# Minibinder mutations against a Rhodothermus profundi single-strand DNA-binding protein

Target, single-strand DNA-binding protein from Rhodothermus profundi (possibly one domain of it): MGQEHLQRTVNQVILLGRLAVLPERMSEEKGLPVCRMQLVTEEWTHDAAGALTTRTEHHVLQAEGALADFCLQRLVPGQQLYIEGVLRRNEQAAHGQPWPVVVHVQKLLVASWKTDIEAEDREPQ

Starting minibinder, 67 residues: MKSLTKKQYIAWLEQRIKQVRENNSPDSVAAQALIRFFKSEIKAARAYPDDGDGDFEVFDKAVLDLQ

Predicted structure:
Amino acid sequence: MGQEHLQRTVNQVILLGRLAVLPERMSEEKGLPVCRMQLVTEEWTHDAAGALTTRTEHHVLQAEGALADFCLQRLVPGQQLYIEGVLRRNEQAAHGQPWPVVVHVQKLLVASWKTDIEAEDREPQ
Amino acid sequence: MKSLTKKQYIAWLEQRIKQVRENNSPDSVAAQALIRFFKSEIKAARAYPDDGDGDFEVFDKAVLDLQ
């Protein structure tokens, strides 16, 4: 019996976008750190008058464990991120402020990540 | 997160390109944008010298779960 026969459904999200705000520390889950992030994606479209414009979507991401620590310590708004994840219903939202669906991060890459590139305009101390 | 060597990082990116091509029409605008992004990251990585240390960071839960 192959792996394909055991898996009958697919739940996968792929995003390439920018971090909108600083990552937010959340309450721990099962003893692991948790952070929430907002990723912005843009696509070109036309408005009702036919002018070229962009459509912006905000995506709520959740990272756990060592990834949460990395995101909280290293990421800043404006960084471009490649994300693979899965959709999950958010059942921890505070009363009256639900985030109905979040993307749980499984793969993350920070675009153009190199120490020398990011420091080229400033001398290290 | 895991620090990768230049070769490991490029291999990881090439695997992403392969998967995009396998799962999408070549006419897909989103797939073309992803491939362009990964190729740009490969080009940037190749501009750095081979020093053998892990200077490139990715998170990949499938790799971490096997360790």

The site centred on the target's strands, where I14, L16, Y82 and L109 offered a largely hydrophobic surface, with E84 and K107 supplying charge. It extended to helical L67 and F70 and to a loop holding A111 and S112. The starting binder met it with helix 1 (Y9, W12, R16), helix 2 (L34, F37, F38, E41) and a stretch running from strand 2 into helix 3 (F59, D60, K61). All structures and outcomes here reflect how a computational model saw the interface, and none was measured in a laboratory.

## 1. D51S/A62E

This candidate was expected to be a stronger binder than the starting design. In binder helix 3, A62 had made no lasting contact, whereas the longer, acidic E62 formed a salt bridge with target K107. That is the likeliest source of the gain, although it was not tried separately from the loop mutation D51S, which stayed clear of the target. Both mutations were kept.

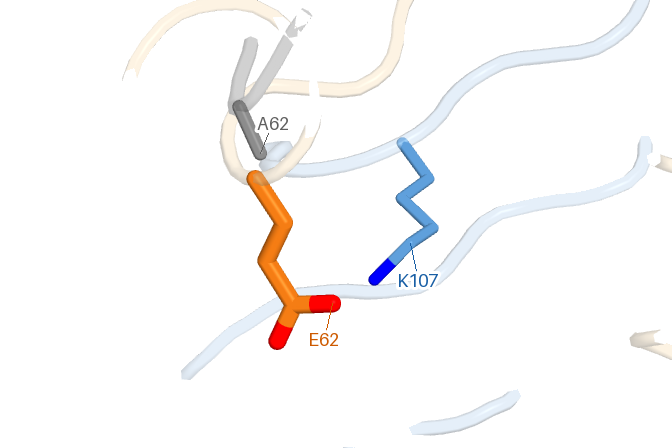
A62E beside target K107, with the old side chain in gray, the new one in orange and target residues in blue. Here and below, any dashes link polar atoms that lie close in one sampled model; a bond that most other predictions lack is treated as absent in the text.

## 2. E41D/K43P/Y48M/F56Q

The prediction was for a much weaker binder than the best design so far, and the model could not place it reliably. Binder E41 had rested against target A111 and hydrogen-bonded to S112, a reach the shorter aspartate may lack. Proline at 43 probably disturbed helix 2, while Y48M and F56Q removed aromatic rings that had lain against target W113.

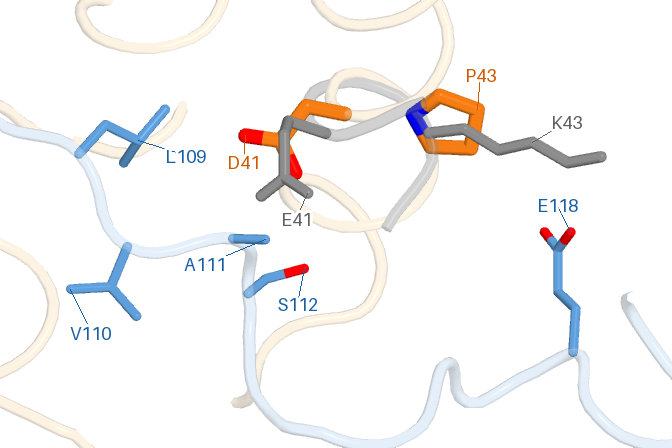
E41D and K43P, overlaid on the earlier design's pose, near target A111 and S112.

## 3. M1N/R16S/F37L/Y48D

A much weaker binder was expected here, with no dependable binding position. Binder F37 in helix 2 had spanned target L16, Q80, Y82, L109 and A111, and leucine offers less surface. Serine is too short and uncharged to replace the salt bridge from binder R16 to target E84. Polar residues also replaced binder M1, formerly against target F70 and L108, and binder Y48, formerly against target W113.

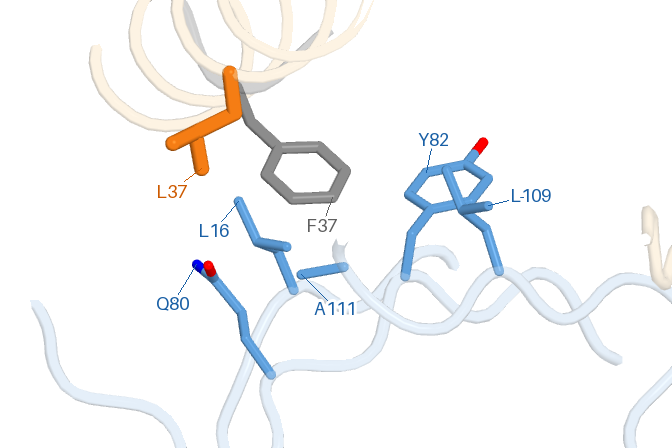
F37L, overlaid on the earlier design's pose, with target L16, Q80, Y82, L109 and A111.

## 4. A33I/F38I/S40K/E41W

These helix 2 mutations were expected to make a far weaker binder, and its placement was uncertain. Binder F38 had leaned its ring on target Y82. Tryptophan at binder 41 replaced the carboxylate that had hydrogen-bonded to target S112 and may have crowded that loop. Binder A33 had only grazed target L16, and binder S40 had been free of contacts.

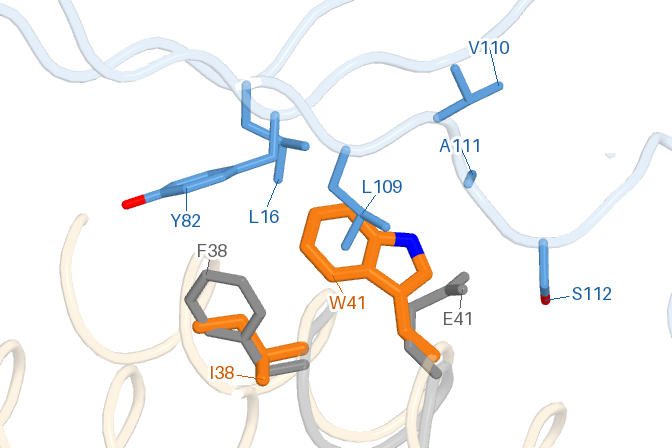
E41W and F38I, overlaid on the earlier design's pose, with target Y82, A111 and S112.

## 5. K18R/Q19E/A31G/D55I

The result was expected to be a stronger binder than the best design so far, though the mutated residues' own contacts did not explain why. Binder positions 18 and 31 stayed off the target, I55 lost the faint contact D55 had with target W113, and E19 in helix 1 put a negative charge near target E84, normally a cost.

Elsewhere, binder R16 gained contact with target K107 and binder F59 with target V105, suggesting a slightly closer fit. All four mutations joined D51S/A62E in the best design so far.

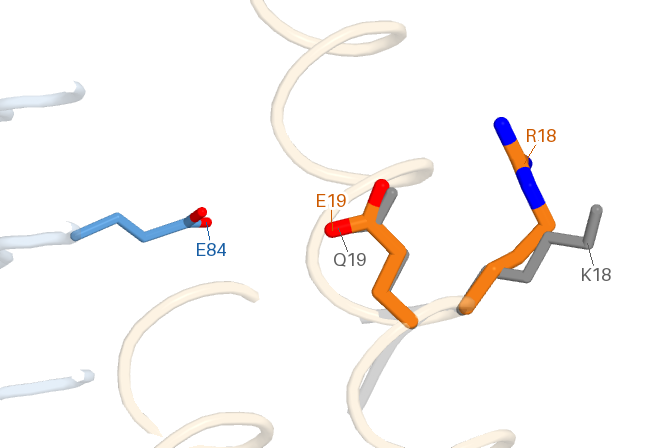
Q19E and K18R, shown with target E84.

## 6. F38L/F59M

This pair was expected to give a much weaker binder. In binder strand 2, F59 had lain against target L67 and the stretch from V105 to L108. Methionine kept L67, L108 and the backbone hydrogen bond to L108, and reached target F70, but gave up V105, Q106 and K107. A flexible chain may fill this space less well than a flat ring.

Binder L38 still met target Y82, but binder W12 lost that residue and binder L34 lost target L16, so either mutation may have contributed.

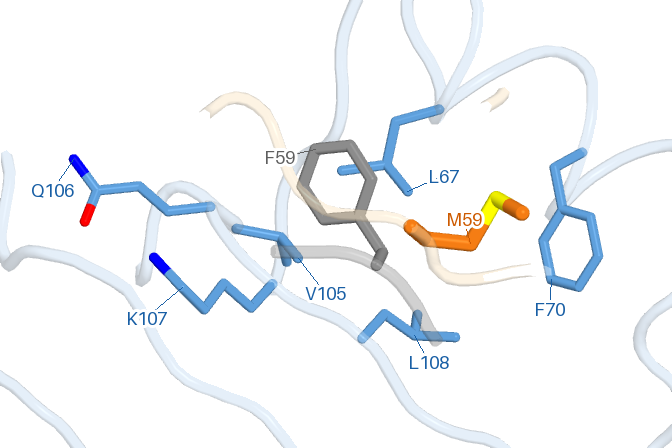
F59M among target L67, F70 and V105 to L108.

## 7. S25P/R46E

The candidate was expected to bind about as well as the best design so far. Neither binder position, 25 in a loop or 46 in helix 2, engaged the target before or after, which probably explains why a proline and a charge reversal were tolerated. The mutations were not kept.

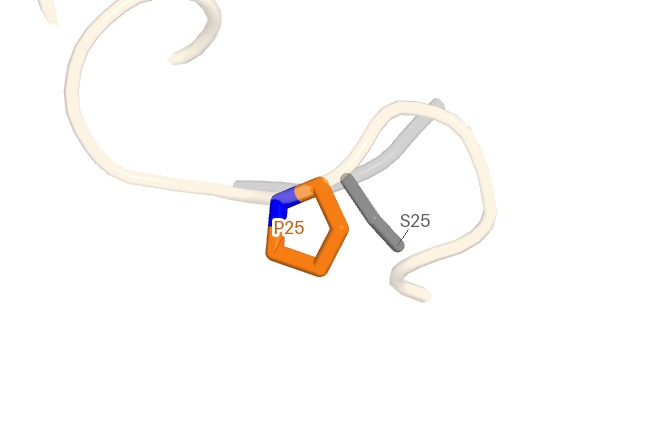
S25P, with no target residue near enough to be drawn.

## 8. R16K/V20T/S28D/Y48I

A weaker binder was expected from this set. Lysine at binder 16 preserved the salt bridge to target E84 but lost arginine's packing against target Y82 and K107. Arginine's broad, flat guanidinium group may therefore offer something beyond charge. Binder F59 also lost target V105, and Y48I removed a marginal contact with target K114. Binder positions 20 and 28 remained uninvolved.

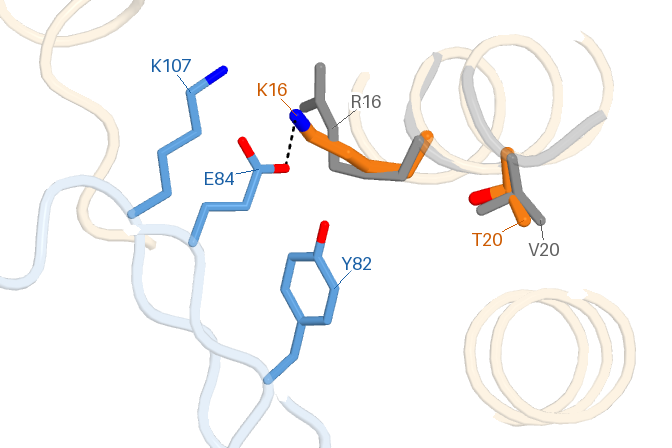
R16K and V20T, shown with target Y82, E84 and K107.

## 9. L13M/R16K/A33H/E62N

This combination was expected to be a much weaker binder. Binder K16 again held target E84 without packing against Y82 or K107, and binder F59 again lost target V105. In addition, neutral N62 gave up the salt bridge to target K107, which may help explain the larger drop. Binder H33 lost alanine's slight contact with target L16, and firmer contact between binder M13 and target L109 did not compensate.

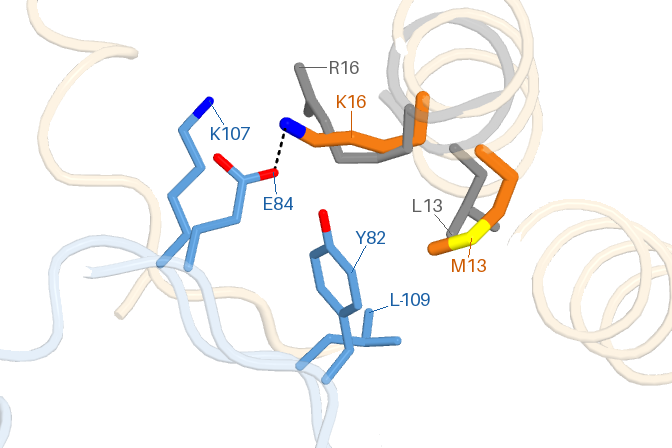
R16K and L13M, shown with target Y82, E84, K107 and L109.

## 10. S40A/A44V/A47F/F59I

The model pointed to a far weaker binder. Like methionine, isoleucine at binder 59 kept the backbone hydrogen bond and met target L67, F70 and L108, but left V105, Q106 and K107. Binder R16 also lost its packing with target K107. The three helix 2 mutations affected only glancing contacts or none, making loss of the ring the leading suspect.

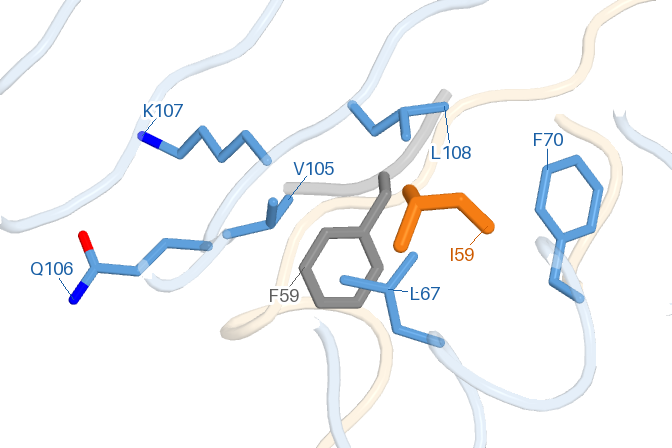
F59I with target L67, F70 and V105 to L108.

## 11. R16Y/L34E

With these two mutations the design was expected to be a much weaker binder, and no convincing complex emerged. Binder L34 in helix 2 had sat on target I14, L16 and Y82, a nonpolar patch where burying a carboxylate should be costly. Tyrosine at binder 16 also removed the positive charge that had paired with target E84.

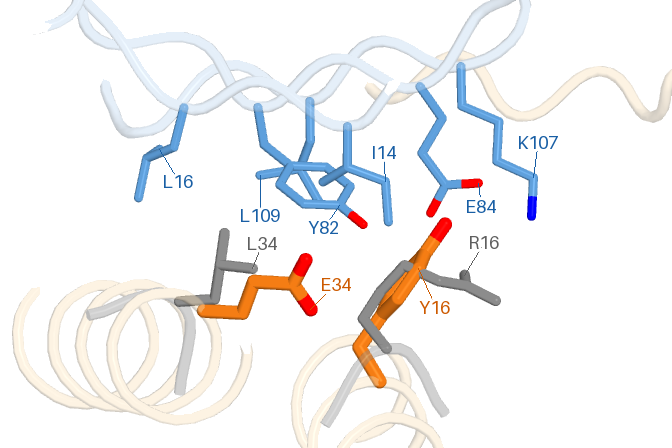
R16Y and L34E, shown with target I14, L16, Y82 and E84.

## 12. L34M/A44K

This candidate was expected to be a weaker binder. Methionine at binder 34 remained against target I14 and Y82 but lost L16, suggesting that leucine's branched shape fitted the patch better. Further along binder helix 2, A44K exchanged light contacts with target S112 and T115 for an equally light one with W113, and a contribution from it cannot be excluded.

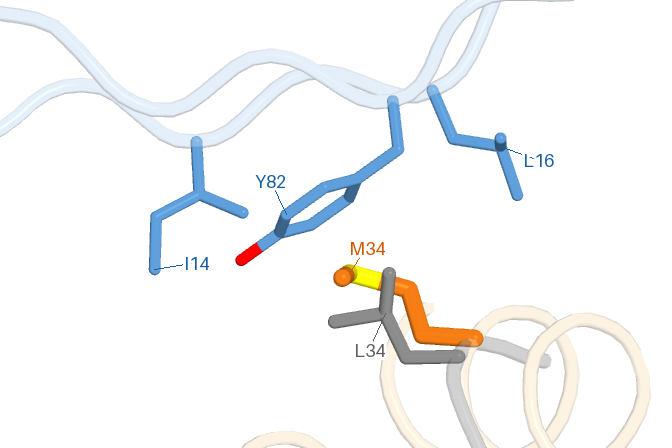
L34M beside target I14, L16 and Y82.

## 13. F59E/D60E

The expectation was a much weaker binder, whose position on the target was unresolved. F59E put a charge where the binder's ring had covered hydrophobic target residues L67, V105 and L108, probably the more disruptive change. D60E kept the acid that had formed a salt bridge with target K107, but lengthened it, with unknown effect.

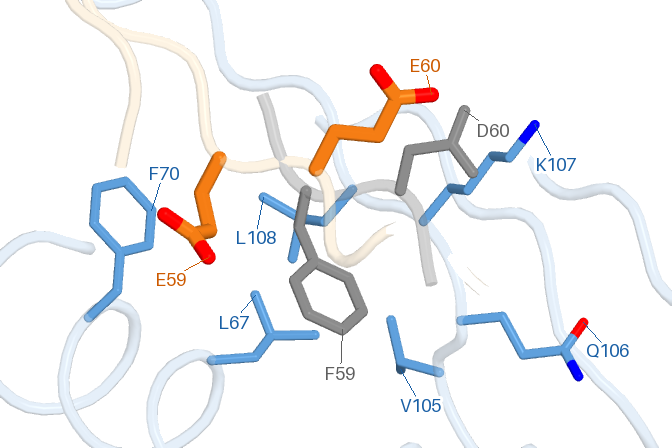
F59E and D60E, shown with target L67, F70 and V105 to L108.

## 14. A33Y/K61F

Adding these aromatic residues was expected to yield a far weaker binder, which the model could not dock with confidence. Binder K61 in helix 3 had lain along target Q106 and shared a backbone hydrogen bond with it, and a rigid ring may have upset that arrangement. Tyrosine may also have been too large at binder 33, where alanine had just brushed target L16.

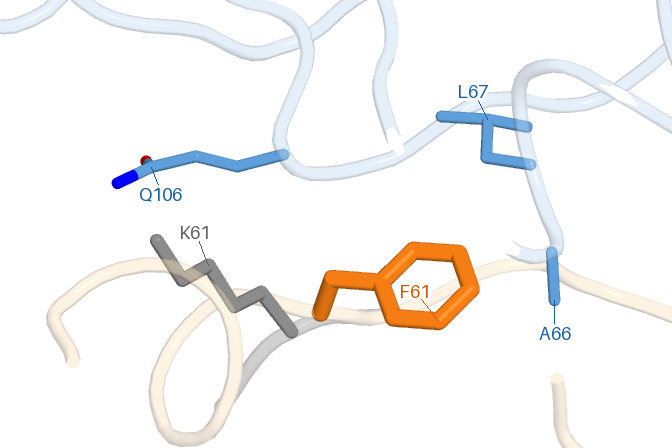
K61F near target A66, L67 and Q106.

## 15. W12I/S40L

A much weaker binder was expected, and its position on the target shifted. The large ring of binder W12 in helix 1 had covered target Y82 and L109, while the smaller isoleucine made no lasting contact. Binder R16 lost its packing against target Y82 and K107 as well. Binder L40 met target W113, where serine had only skimmed T115. Either the missing ring or this new contact could have moved the binder.

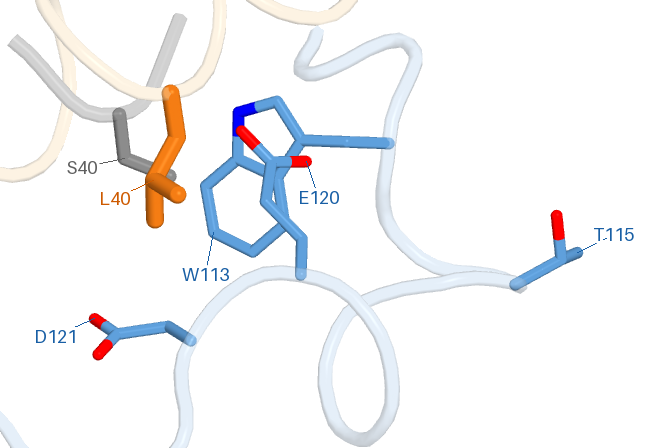
S40L with target W113, T115, E120 and D121.

## 16. E19D/E41Q

Expected binding was essentially unchanged from the best design so far. Glutamine at binder 41 kept the contact with target A111 and the hydrogen bond to the S112 backbone, though it no longer packed against S112. Length and hydrogen bonding may thus matter more than charge here. The shorter binder D19 withdrew its charge from target E84, without an evident net benefit. Neither mutation was kept.

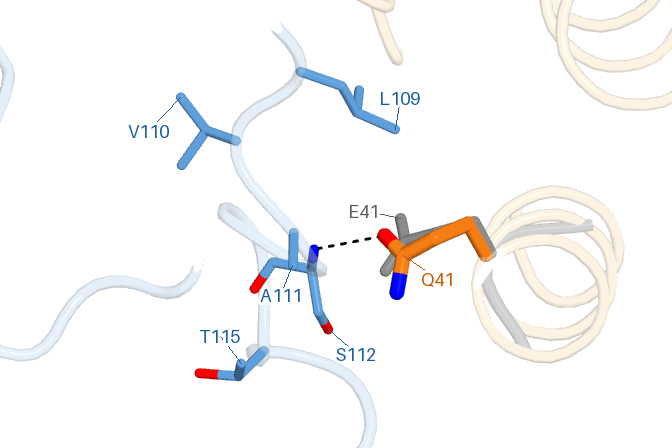
E41Q near target L109, V110, A111, S112 and T115.

## 17. Y9H/F37H/A47K/V58I

This candidate was expected to be a much weaker binder. Histidine at binder 37 retained only target L16, losing Q80, Y82, L109 and A111, and binder H9 held target L109 only loosely. Smaller, more polar rings seem to cover this surface poorly. Binder F59 also lost target V105, while A47K and V58I left their own contacts unchanged.

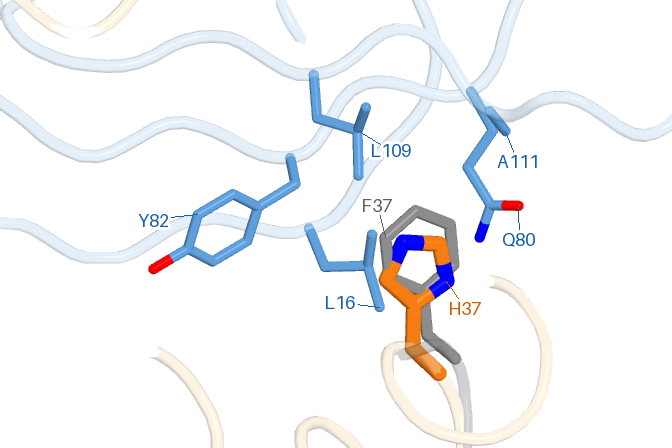
F37H with target L16, Q80, Y82, L109 and A111.

## 18. F59L/K61R

The pair was expected to produce a much weaker binder. Leucine at binder 59 behaved like methionine and isoleucine, keeping the backbone hydrogen bond and meeting target L67, F70 and L108 while losing V105 to K107. Binder R61 preserved lysine's contacts with target Q106, which points toward F59L as the cause. Target K107 also lost its packing with binder R16 and its salt bridge with binder E62.

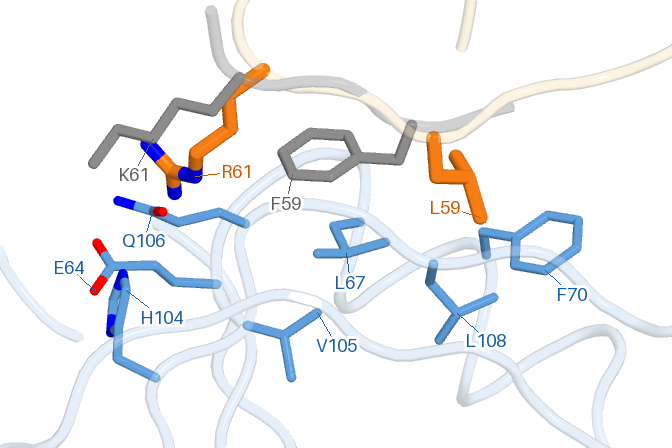
F59L and K61R, shown with target L67, F70, V105, Q106 and L108.

## The final design and what the target wants

The best design overall was candidate 5, carrying K18R/Q19E/A31G/D51S/D55I/A62E. It was expected to be a much stronger binder than the starting design, and its interface was predicted with confidence.

Final sequence: MKSLTKKQYIAWLEQRIREVRENNSPDSVAGQALIRFFKSEIKAARAYPDSGDGIFEVFDKEVLDLQ

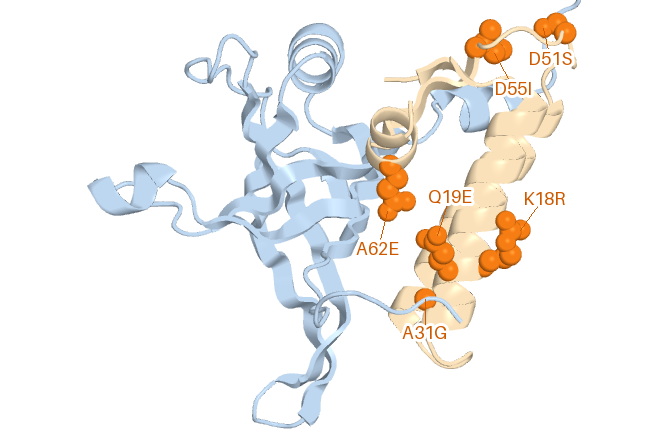
The whole final complex, with the target in pale blue, the binder in pale orange and side chains that differ from the start as orange spheres.

Because mutations always came in groups, preferences at individual positions are inferences. The predictions favored broad hydrophobic coverage of target I14, L16, Y82 and L109, using aromatic binder residues Y9, W12, F37 and F38 together with leucine at 34. They also favored phenylalanine at binder 59, against target L67 and V105 to L108, with backbone hydrogen bonds from binder 59 and 61 to target L108 and Q106.

Among polar contacts, the predictions favored arginine at binder 16 for both target E84 and Y82, acids at binder 60 and 62 for target K107, and glutamate or glutamine at binder 41 for the target S112 backbone. They argued against shrinking the aromatic residues, placing charge at binder 34 or 59, introducing bulky rings at 33, 41 or 61, and putting proline inside helix 2.